# Antibody loops against a 5-formyltetrahydrofolate cyclo-ligase

The target is 5-formyltetrahydrofolate cyclo-ligase from Desulfuribacillus: MRLEKRNLRNEMLLKRKKIKKDLREKKSQQIFKNLVNLDEVNAAKRIMVYVDFQEEVQTRQFIEYLWSKNIDVVIPVCKPKNRQLNPSLLYSFDELEPGTFGVLEPKKEAIRYVDLDTIDIIIVPGLAFDRHGGRIGYGAGYYDRFFERTPNAQVIGIAYDEQLVMKIPMEDHDKRIPLIITDKEFIQAKYFL

The starting antibody Fv, with heavy and light chains each numbered sequentially: VH: QVQLVESGGGSVQPGRSLRLSCEASGFTFSNYTMHWVRQPPGKGLEWVSSINWNGGLTAYADSVKGRFTISRDNARNSLYLQMNSLRLEDTAFYYCAKIGVGRPESPYFGHYWGQGTLVTVSS VL: QSVLTQPPSASGTPGQRVTISCSGSSSNMGGGNVYWYQQLPGTAPKLLIYRASTRASGVPDRFSGSRSGTSASLAISGLRSEDEADYYCAAVDFSVGITLVFGTGTKVTVL

The predicted pose of the binder on its target:
Amino acid sequence: MRLEKRNLRNEMLLKRKKIKKDLREKKSQQIFKNLVNLDEVNAAKRIMVYVDFQEEVQTRQFIEYLWSKNIDVVIPVCKPKNRQLNPSLLYSFDELEPGTFGVLEPKKEAIRYVDLDTIDIIIVPGLAFDRHGGRIGYGAGYYDRFFERTPNAQVIGIAYDEQLVMKIPMEDHDKRIPLIITDKEFIQAKYFL
Amino acid sequence: QVQLVESGGGSVQPGRSLRLSCEASGFTFSNYTMHWVRQPPGKGLEWVSSINWNGGLTAYADSVKGRFTISRDNARNSLYLQMNSLRLEDTAFYYCAKIGVGRPESPYFGHYWGQGTLVTVSS
Amino acid sequence: QSVLTQPPSASGTPGQRVTISCSGSSSNMGGGNVYWYQQLPGTAPKLLIYRASTRASGVPDRFSGSRSGTSASLAISGLRSEDEADYYCAAVDFSVGITLVFGTGTKVTVL
């Protein structure tokens, strides 16, 4: 299982890098359009969404849209000591600064932690997804631990179509994602049917 | 404080080219979509072009598509507009703009415009 | 390419109420985030209203905005001579990416 997951991560990192930059921009724009067409997104009061890093599906346009709709934007703040994500309100991109490995994090004075029970929707990144709701991330389990703390939030995975695989190796603690949105389709995971 | 300063305007004949520049300060330029907006003398505002934070997505008004190219250099906090095949109807003040993004509770919220640079196209 | 439609002019005497309409589409105005700008002669536009009805900092409460469906309205109550300016509505059009859409503009004259 551990070696199988590692091999899949490496394969999917290379596959994602092979998508040309201008095509990743276009695919991200289509995923944005798919997200804003969801009634539950437009009805939410508070959405947790990552700020994109490297070749991830881009989220800045979606974040701007949420602000324009007076929907609270909450970003994950990593606590490496216990591998937790703490949700923090984001009011402006100027509140962000480069952190470890260049990932943008809130400036200390701009951290605004919120109650986990107030989060309506969680937008989740990943390296790969399958049609049964399997997800593989970067390997530290931050989101899987976070989901245990937010059982009532709706979880939506976003990915390029190329990040869909036939089967994700799954362990008992791995959380399945009920809705996956790509640039080509909306996938209601078969595990939840 | 936030400043947007346009330059590169001038008088040219139809068919010629100009390159406009906009120098930004007082905010993190690389975080934001930037816009060019023009205004013919005595007339209304017209959106010209936009470019997202990393330069990967651009958009153009139909009237300038294929003739104008927007670009940015985030290391220099600079926005550019290359204007080729200029026409009489391109005569306008050209503004560099940042539209307010985020929450007004943030000290970084704001809509900012430069003072404009005049482009005159005449024979 | 979209444009927002405004009347070309409006007028009133001091103390009157003037209302300016703005019409758009579901992809720009239908989202509810409508901006209003005031432009005094020889100056860059100044933000008055965002989110259709929220006044920007320092804007007098005699300026108000509203939206219904794909239409928005700016009202100026207690009209004053310094309100003589051009007024523009604007919105971001998310259907075509990162475009900014302006209204055709309304010249307000104080009689």
């Amino acid at each position: 299982m551990r070696l199988e997951k590692r091999n899949l991560r490496n394969e999917m990192l290379l596959k994602r890098k092979k998508i040309k930059k201008d095509l990743r921009e276009k695919k991200s724009q289509q995923i944005f359009k798919n997200l804003v067409n969801l009634d539950e997104v437009n009805a939410a009061k508070r959405i947790m969404v990552y700020v994109d890093f490297q070749e991830e599906v881009q989220t800045r346009q979606f974040i701007e849209y949420l602000w324009s709709k007076n929907i609270d934007v909450v970003i994950p703040v990593c606590k490496p000591k216990n591998r937790q994500l703490n949700p923090s309100l984001l009011y402006s991109f100027d509140e962000l600064e480069p952190g470890t490995f260049g990932v943008l994090e809130p400036k200390k004075e701009a951290i605004r932690y919120v109650d986990l029970d107030t989060i309506d929707i969680i937008i989740v990144p990943g390296l790969a997804f399958d049609r049964h709701g399997g997800r593989i991330g970067y390997g530290a389990g931050y989101y899987d631990r976070f989901f245990e703390r937010t059982p009532n939030a709706q979880v939506i995975g976003i990915a390029y179509d190329e990040q869909l695989v036939m089967k994700i190796p799954m362990e008992d603690h791995d959380k399945r994602i009920p809705l996956i949105i790509t640039d080509k389709e909306f996938i209601q995971a078969k595990y939840f049917l | 404080q936030v400043q947007l300063v346009e330059s590169g305007g001038g008088s040219v004949q139809p068919g010629r080219s100009l390159r406009l520049s906009c120098e930004a300060s007082g905010f993190t330029f690389s975080n934001y979509t930037m816009h060019w907006v023009r205004q013919p003398p005595g007339k209304g505002l017209e959106w010209v072009s936009s470019i997202n934070w990393n330069g990967g997505l651009t958009a153009y008004a139909d009237s300038v598509k294929g003739r104008f190219t927007i670009s940015r250099d985030n290391a220099r906090n600079s926005l550019y507009l290359q204007m080729n095949s200029l026409r009489l109807e391109d005569t306008a003040f050209y503004y560099c703009a940042k539209i307010g993004v985020g929450r007004p509770e943030s000290p970084y919220f704001g809509h900012y415009w430069g003072q404009g640079t005049l482009v005159t196209v005449s024979s | 390419q979209s444009v927002l439609t405004q009347p070309p002019s409006a007028s009133g005497t001091p103390g009157q109420r003037v209302t300016i309409s703005c019409s758009g589409s579901s992809s720009n105005m239908g989202g509810g985030n409508v901006y209003w700008y005031q432009q005094l002669p020889g100056t860059a536009p100044k933000l008055l209203i965002y989110r259709a009805s929220t006044r920007a900092s320092g804007v007098p409460d005699r300026f108000s905005g509203s939206r219904s469906g794909t239409s928005a309205s700016l009202a100026i109550s207690g009209l004053r001579s310094e309100d003589e300016a051009d007024y523009y509505c604007a919105a971001v059009d998310f259907s075509v990416g990162i475009t900014l859409v302006f209204g055709t503009g309304t010249k307000v004259t104080v009689l």

Every structure and binding effect described here is computed, not measured.

## CDR-H1 and CDR-L1

The first variant pairs heavy N31Y with heavy Y32H in CDR-H1. Heavy Asn31 hydrogen-bonds to the target's Arg60, Asp94 and Phe93 backbone, while heavy Tyr32 bonds to target Ser92 and Asp94. Against the target, this variant is predicted to perform better than the starting antibody, and it becomes the parent sequence.

Heavy Tyr31 gives up those hydrogen bonds to nestle against target Phe93, Leu96 and Leu104, and heavy His32 keeps the bond to Asp94. Covering that hydrophobic patch plausibly helps, though the two mutations are not tested separately.

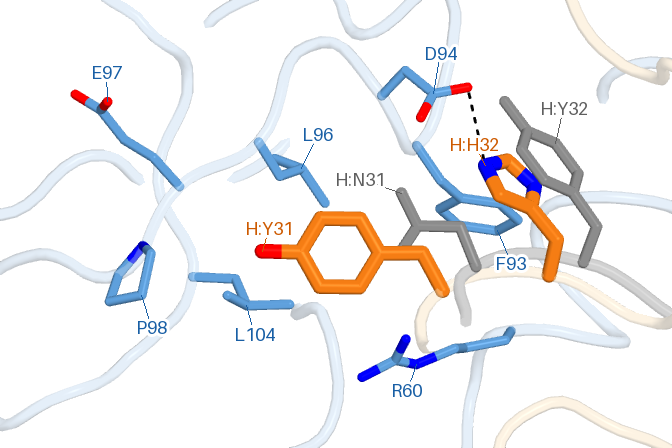
Heavy N31Y and Y32H near target Arg60, Phe93, Asp94, Leu96 and Leu104, with old side chains gray, new ones orange and target residues blue. Throughout, dashed lines are the polar contacts of just the one model drawn; the description keeps to bonds found in a majority of the models.

Heavy Y31D replaces the ring on that patch, together with light G97D in CDR-L3, where glycine grazes target Gln29 and Gln61. What the pair produces is much weaker predicted binding. Heavy Asp31 forms a salt bridge with target Arg60, but leaves both leucines and sits near the like-charged Asp94. Light Asp97 makes little contact. Either aspartate could be responsible.

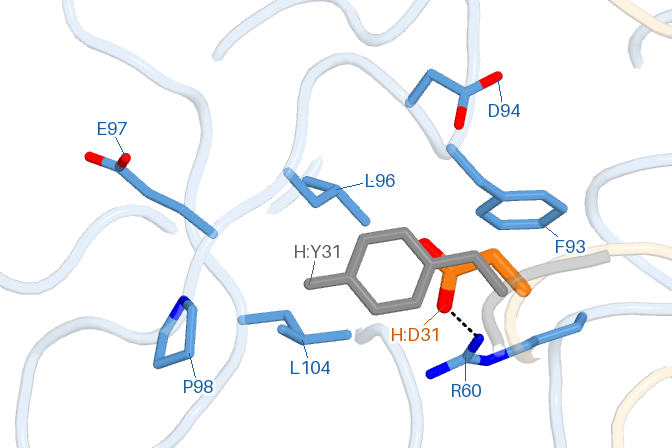
Heavy Y31D among target Arg60, Phe93, Asp94, Leu96 and Leu104.

Light G32N changes a CDR-L1 glycine that only brushes target Ser68. This binder is expected to bind more avidly than the parent sequence, and the mutation is carried forward. Light Asn32 makes a backbone-to-backbone hydrogen bond with Ser68, while light Gly30 and Arg51 gain bonds to target Lys69 and Trp67. Since each involves backbone atoms, asparagine may work by settling the loop against the end of this target helix.

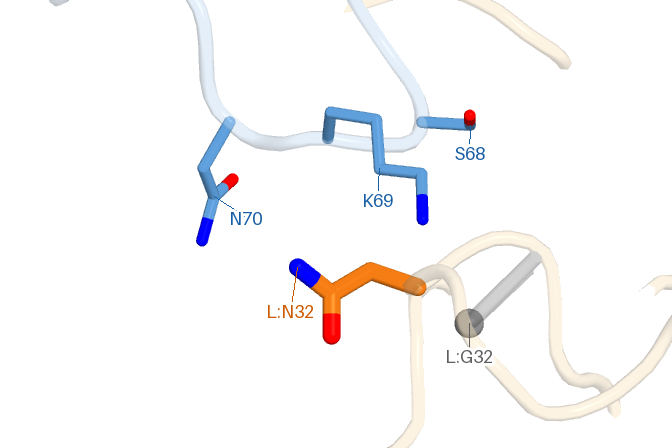
Light G32N beside target Ser68, Lys69 and Asn70.

Heavy Y31D returns with heavy Y108H in CDR-H3. Heavy Tyr31 covers the hydrophobic patch, and heavy Tyr108 lies against target Asp94, Glu95 and Lys107 while bonding to Glu109. Swapped into the parent sequence, the pair severely impairs predicted binding. Heavy Asp31 again trades the leucines for Arg60, heavy His108 retains only Asp94, and the new CDR-L1 bonds disappear. The salt bridge apparently cannot repay these combined losses.

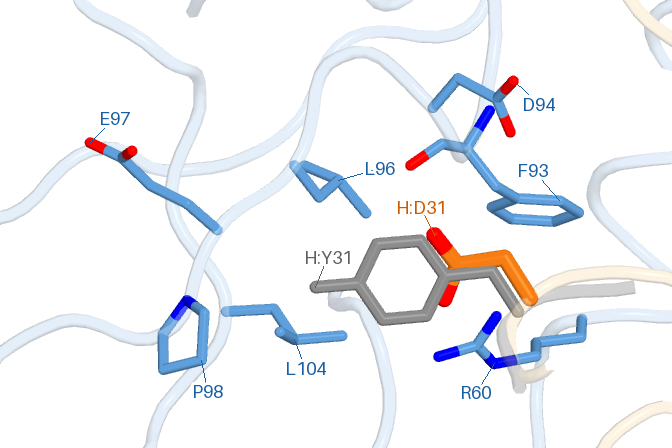
Heavy Y31D with target Arg60, Phe93, Asp94, Leu96 and Leu104.

Heavy Y31W enlarges the ring on the patch, and heavy G56A adds a methyl group where CDR-H2 skims target Glu25. The predicted outcome is a steep decline in binding. Heavy Trp31 touches target Arg60, Phe93 and Leu104 but misses Leu96, and heavy Ala56 presses on Glu25. The larger ring may fit poorly, or position 56 may not tolerate a side chain.

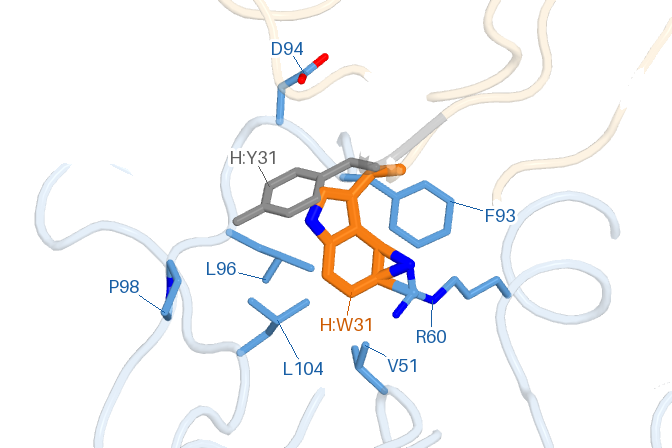
Heavy Y31W near target Arg60, Phe93, Leu96 and Leu104.

## CDR-H2 and the target's Glu25

Heavy G56D changes that same glycine beside target Glu25, this time alone. The model expects binding to fall sharply. It finds no reliable pose, so there are no new contacts to interpret. Charge repulsion is possible, but a need for glycine's small size or flexibility would also fit the alanine variant.

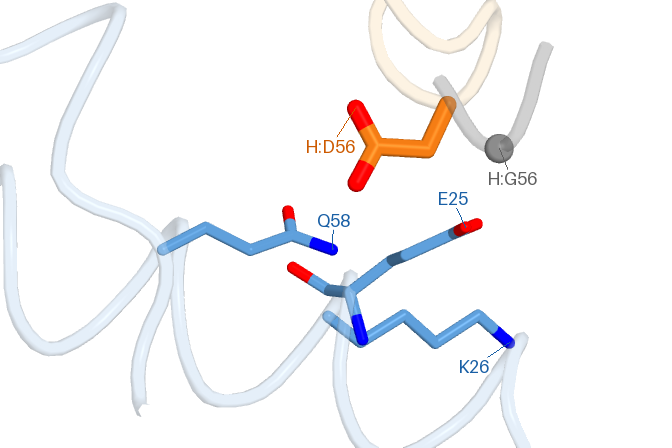
Heavy G56D with target Glu25, Lys26 and Gln58.

Heavy N54D alters an asparagine that hydrogen-bonds to target Glu25. This variant is predicted to perform worse than the parent sequence. Heavy Asp54 gains a backbone bond to target Lys21, but loses the one to Glu25. Aspartate has nearly asparagine's shape without its side-chain hydrogen-bond donor, so the likely cost is turning a bonded pair into two neighboring negative charges.

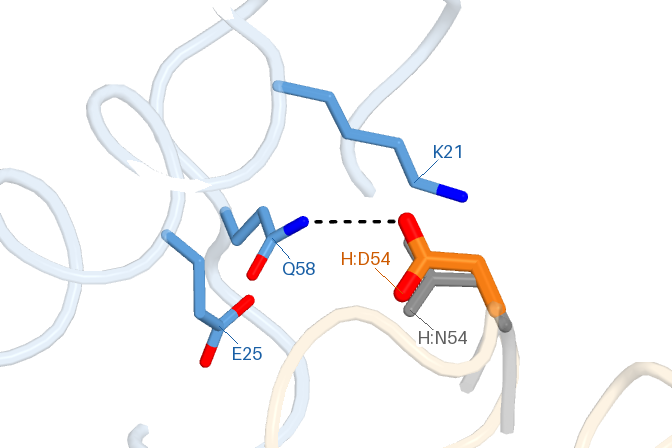
Heavy N54D near target Lys21, Glu25 and Gln58.

## CDR-H3 and the surrounding loops

Heavy R103E and light R51N replace two arginines. Heavy Arg103 rests on target Trp67 and Tyr91 and forms a salt bridge with Asp72, while light Arg51, in CDR-L2, bonds to target Asn70 and the Trp67 backbone. Together the mutations produce weaker predicted binding. Heavy Glu103 keeps the packing but faces Asp72 with the same charge, and the shorter light Asn51 has no stable contact. Both losses could contribute.

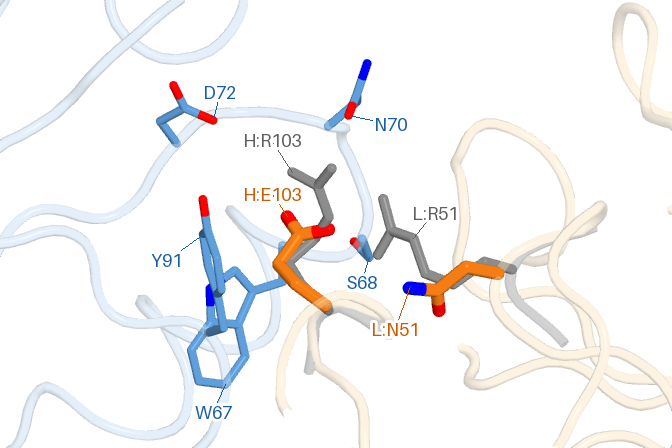
Heavy R103E and light R51N around target Trp67, Asn70, Asp72 and Tyr91.

Heavy T28V changes a CDR-H1 threonine in marginal contact with target Asp94. This binder is expected to bind about as avidly as the parent sequence, which stays in place. Heavy Val28 has no lasting contact, although heavy Tyr31 gains a bond to the target's Leu96 backbone. The threonine hydroxyl seems to contribute little.

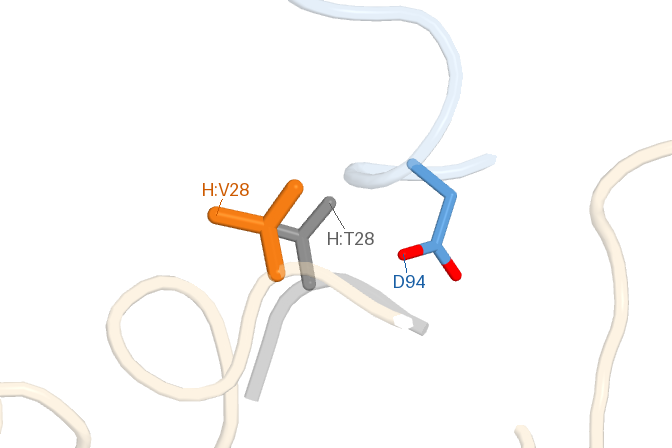
Heavy T28V beside target Asp94.

Heavy Y108D removes the ring spanning target Asp94, Glu95, Lys107 and Glu109, and light G97S replaces a glycine just touching target Gln61. Swapped into the parent sequence, they impair predicted binding. Light Ser97 makes a backbone bond to Gln61, but heavy Asp108, like histidine before it, reaches only Asp94. Tyrosine's reach may matter here, though neither replacement is tested alone.

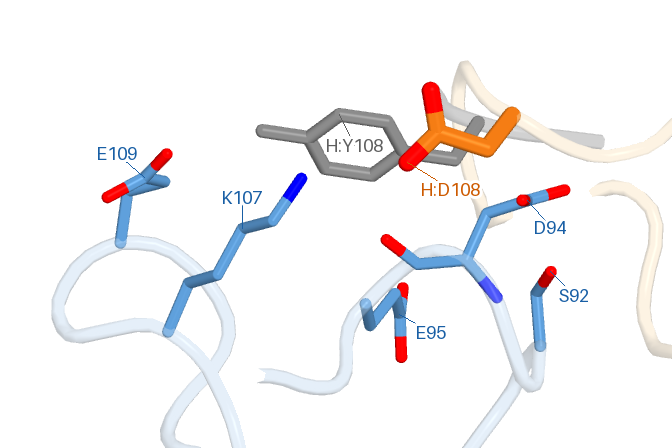
Heavy Y108D near target Asp94, Glu95, Lys107 and Glu109.

Heavy G56D, R103P and S106M come together. Heavy Gly56 borders target Glu25, heavy Arg103 pairs with target Asp72 and bonds backbone to backbone with Tyr91, and heavy Ser106 touches target Tyr91 and bonds to Glu95. The predicted outcome is a large decline, with no trustworthy pose. Proline lacks both arginine's charge and a backbone NH, but G56D is already very damaging alone, so this says little about the other two mutations.

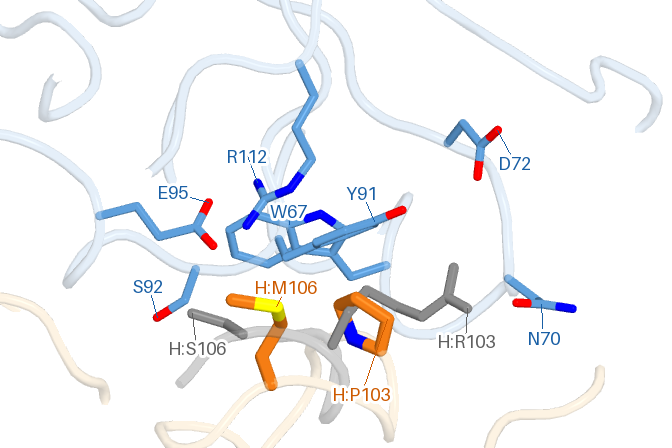
Heavy R103P and S106M with target Trp67, Asp72, Tyr91 and Glu95.

Heavy E105L replaces a glutamate lying against target Tyr91, and light G31Y a CDR-L1 glycine that grazes target Ser68 and Lys69. For this pair, the model expects binding to fall. Heavy Leu105 still meets Tyr91, and light Tyr31 spreads over target Tyr65, Ser68 and Lys69. Light Gly30 loses its bond to Lys69, which might reflect a disturbed loop, but the contacts offer no clear explanation.

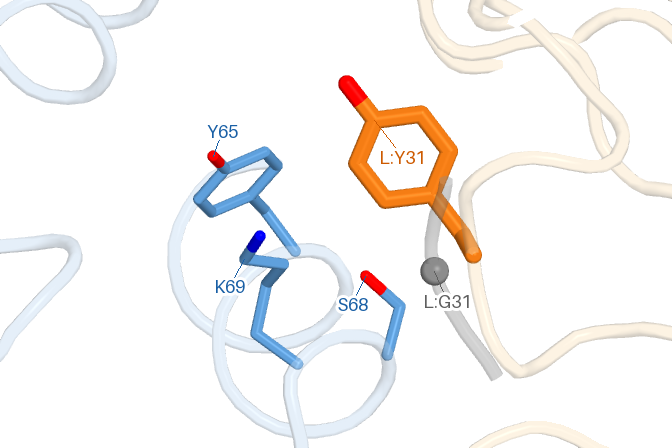
Light G31Y beside target Tyr65, Ser68 and Lys69.

## Around the rim of the interface

Heavy N54Y, heavy I99V and light N33H touch three loops. Heavy Asn54 bonds to target Glu25, heavy Ile99 has no stable target contact, and light Asn33 rests on target Ser68. This variant is predicted to perform better than the parent sequence and takes its place.

Heavy Tyr54 hydrogen-bonds to target Asp52 and Arg60, lies against Gln58 and makes a backbone bond to Lys21. Heavy Gly56 gains a backbone bond to target Glu25, and light Gly97 one to Gln61. Heavy Val99 and light His33 behave much like their predecessors. The long, uncharged tyrosine is the likeliest contributor, but no variant isolates it.

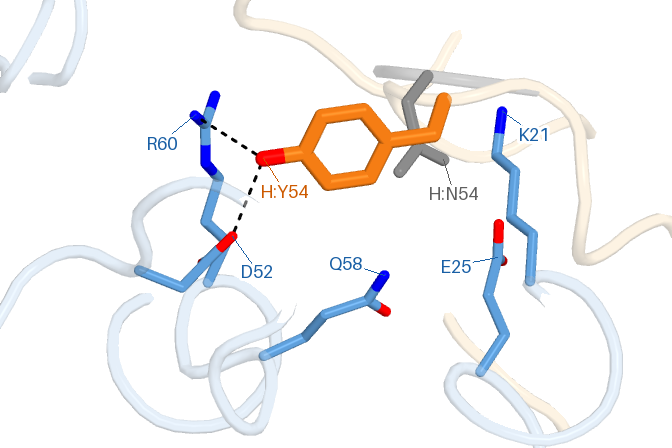
Heavy N54Y among target Lys21, Glu25, Asp52, Gln58 and Arg60.

Heavy S30G trims a CDR-H1 serine that scarcely reaches target Arg60. What it produces is essentially unaltered predicted binding, and the parent sequence is kept. The glycine is just as peripheral, which suggests that the serine does little at the interface.

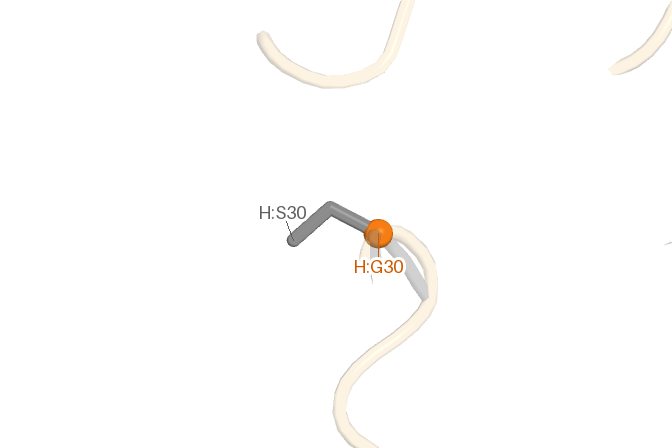
Heavy S30G, with no target residue near enough to be drawn.

Light S95I and G97D both fall in CDR-L3. Light Ser95 brushes target Gln29 and Lys33, and light Gly97 has its backbone bond to target Gln61. This binder is expected to bind far less avidly than the parent sequence. Light Ile95 settles against target Phe32 and Tyr65, but light Asp97 loses steady contact, and bonds from other loops to target Glu25, Lys69 and Glu109 vanish. Such scattered losses suggest a shifted pose, which either mutation might cause.

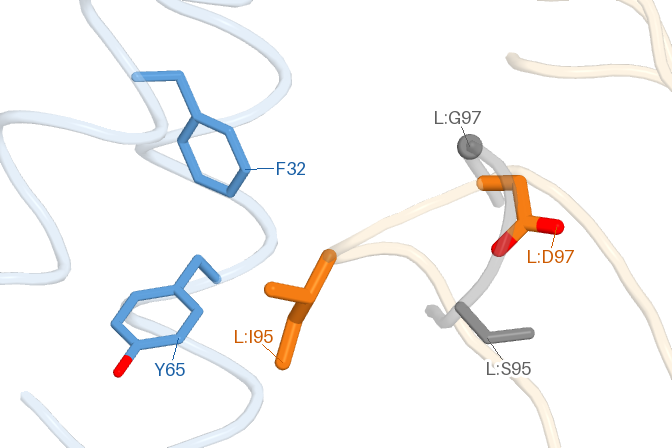
Light S95I and G97D near target Phe32 and Tyr65, with the old binder overlaid on the new pose.

## The whole interface

The best design carries heavy N31Y, Y32H, N54Y and I99V with light G32N and N33H. It has a confidently modelled interface and is predicted to bind far better than the starting antibody.

Its sequence: VH: QVQLVESGGGSVQPGRSLRLSCEASGFTFSYHTMHWVRQPPGKGLEWVSSINWYGGLTAYADSVKGRFTISRDNARNSLYLQMNSLRLEDTAFYYCAKVGVGRPESPYFGHYWGQGTLVTVSS VL: QSVLTQPPSASGTPGQRVTISCSGSSSNMGGNHVYWYQQLPGTAPKLLIYRASTRASGVPDRFSGSRSGTSASLAISGLRSEDEADYYCAAVDFSVGITLVFGTGTKVTVL

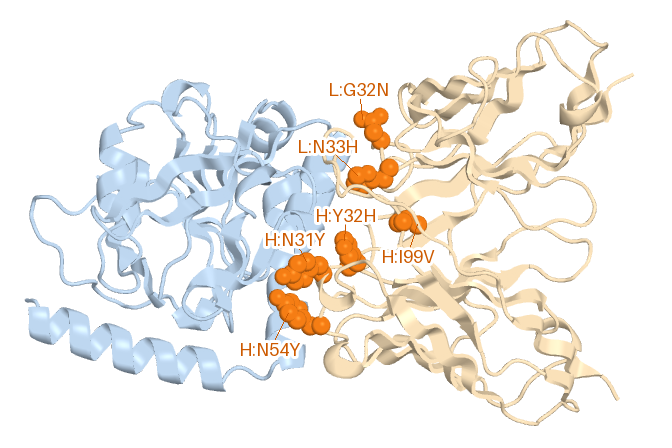
The final complex, with the target pale blue, the binder pale orange and side chains that differ from the start as orange spheres.

The predictions favor tyrosine at three heavy positions: 31 on the target's Phe93, Leu96 and Leu104 patch, 54 reaching target Asp52 and Arg60, and 108 across target Asp94, Glu95 and Lys107. They also favor arginines at heavy 103, opposite target Asp72, and light 51, beside target Asn70. These preferences rest on combined mutations. Single mutations support asparagine at light 32, by target Ser68, and glycine over aspartate at heavy 56. Heavy 28 and 30 tolerate the small changes tried.

The clearest thing to avoid is added negative charge near the target's Glu25, and probably near Asp72 and Asp94 too: every variant that introduces an acidic residue is predicted to bind worse. Extra bulk at heavy 56, light 31 or light 97 also appears only in poorer variants. Overall, the predictions favor neutral rings that both pack and hydrogen-bond, arginine facing a target carboxylate, and small residues where the loops run close to the target's helices.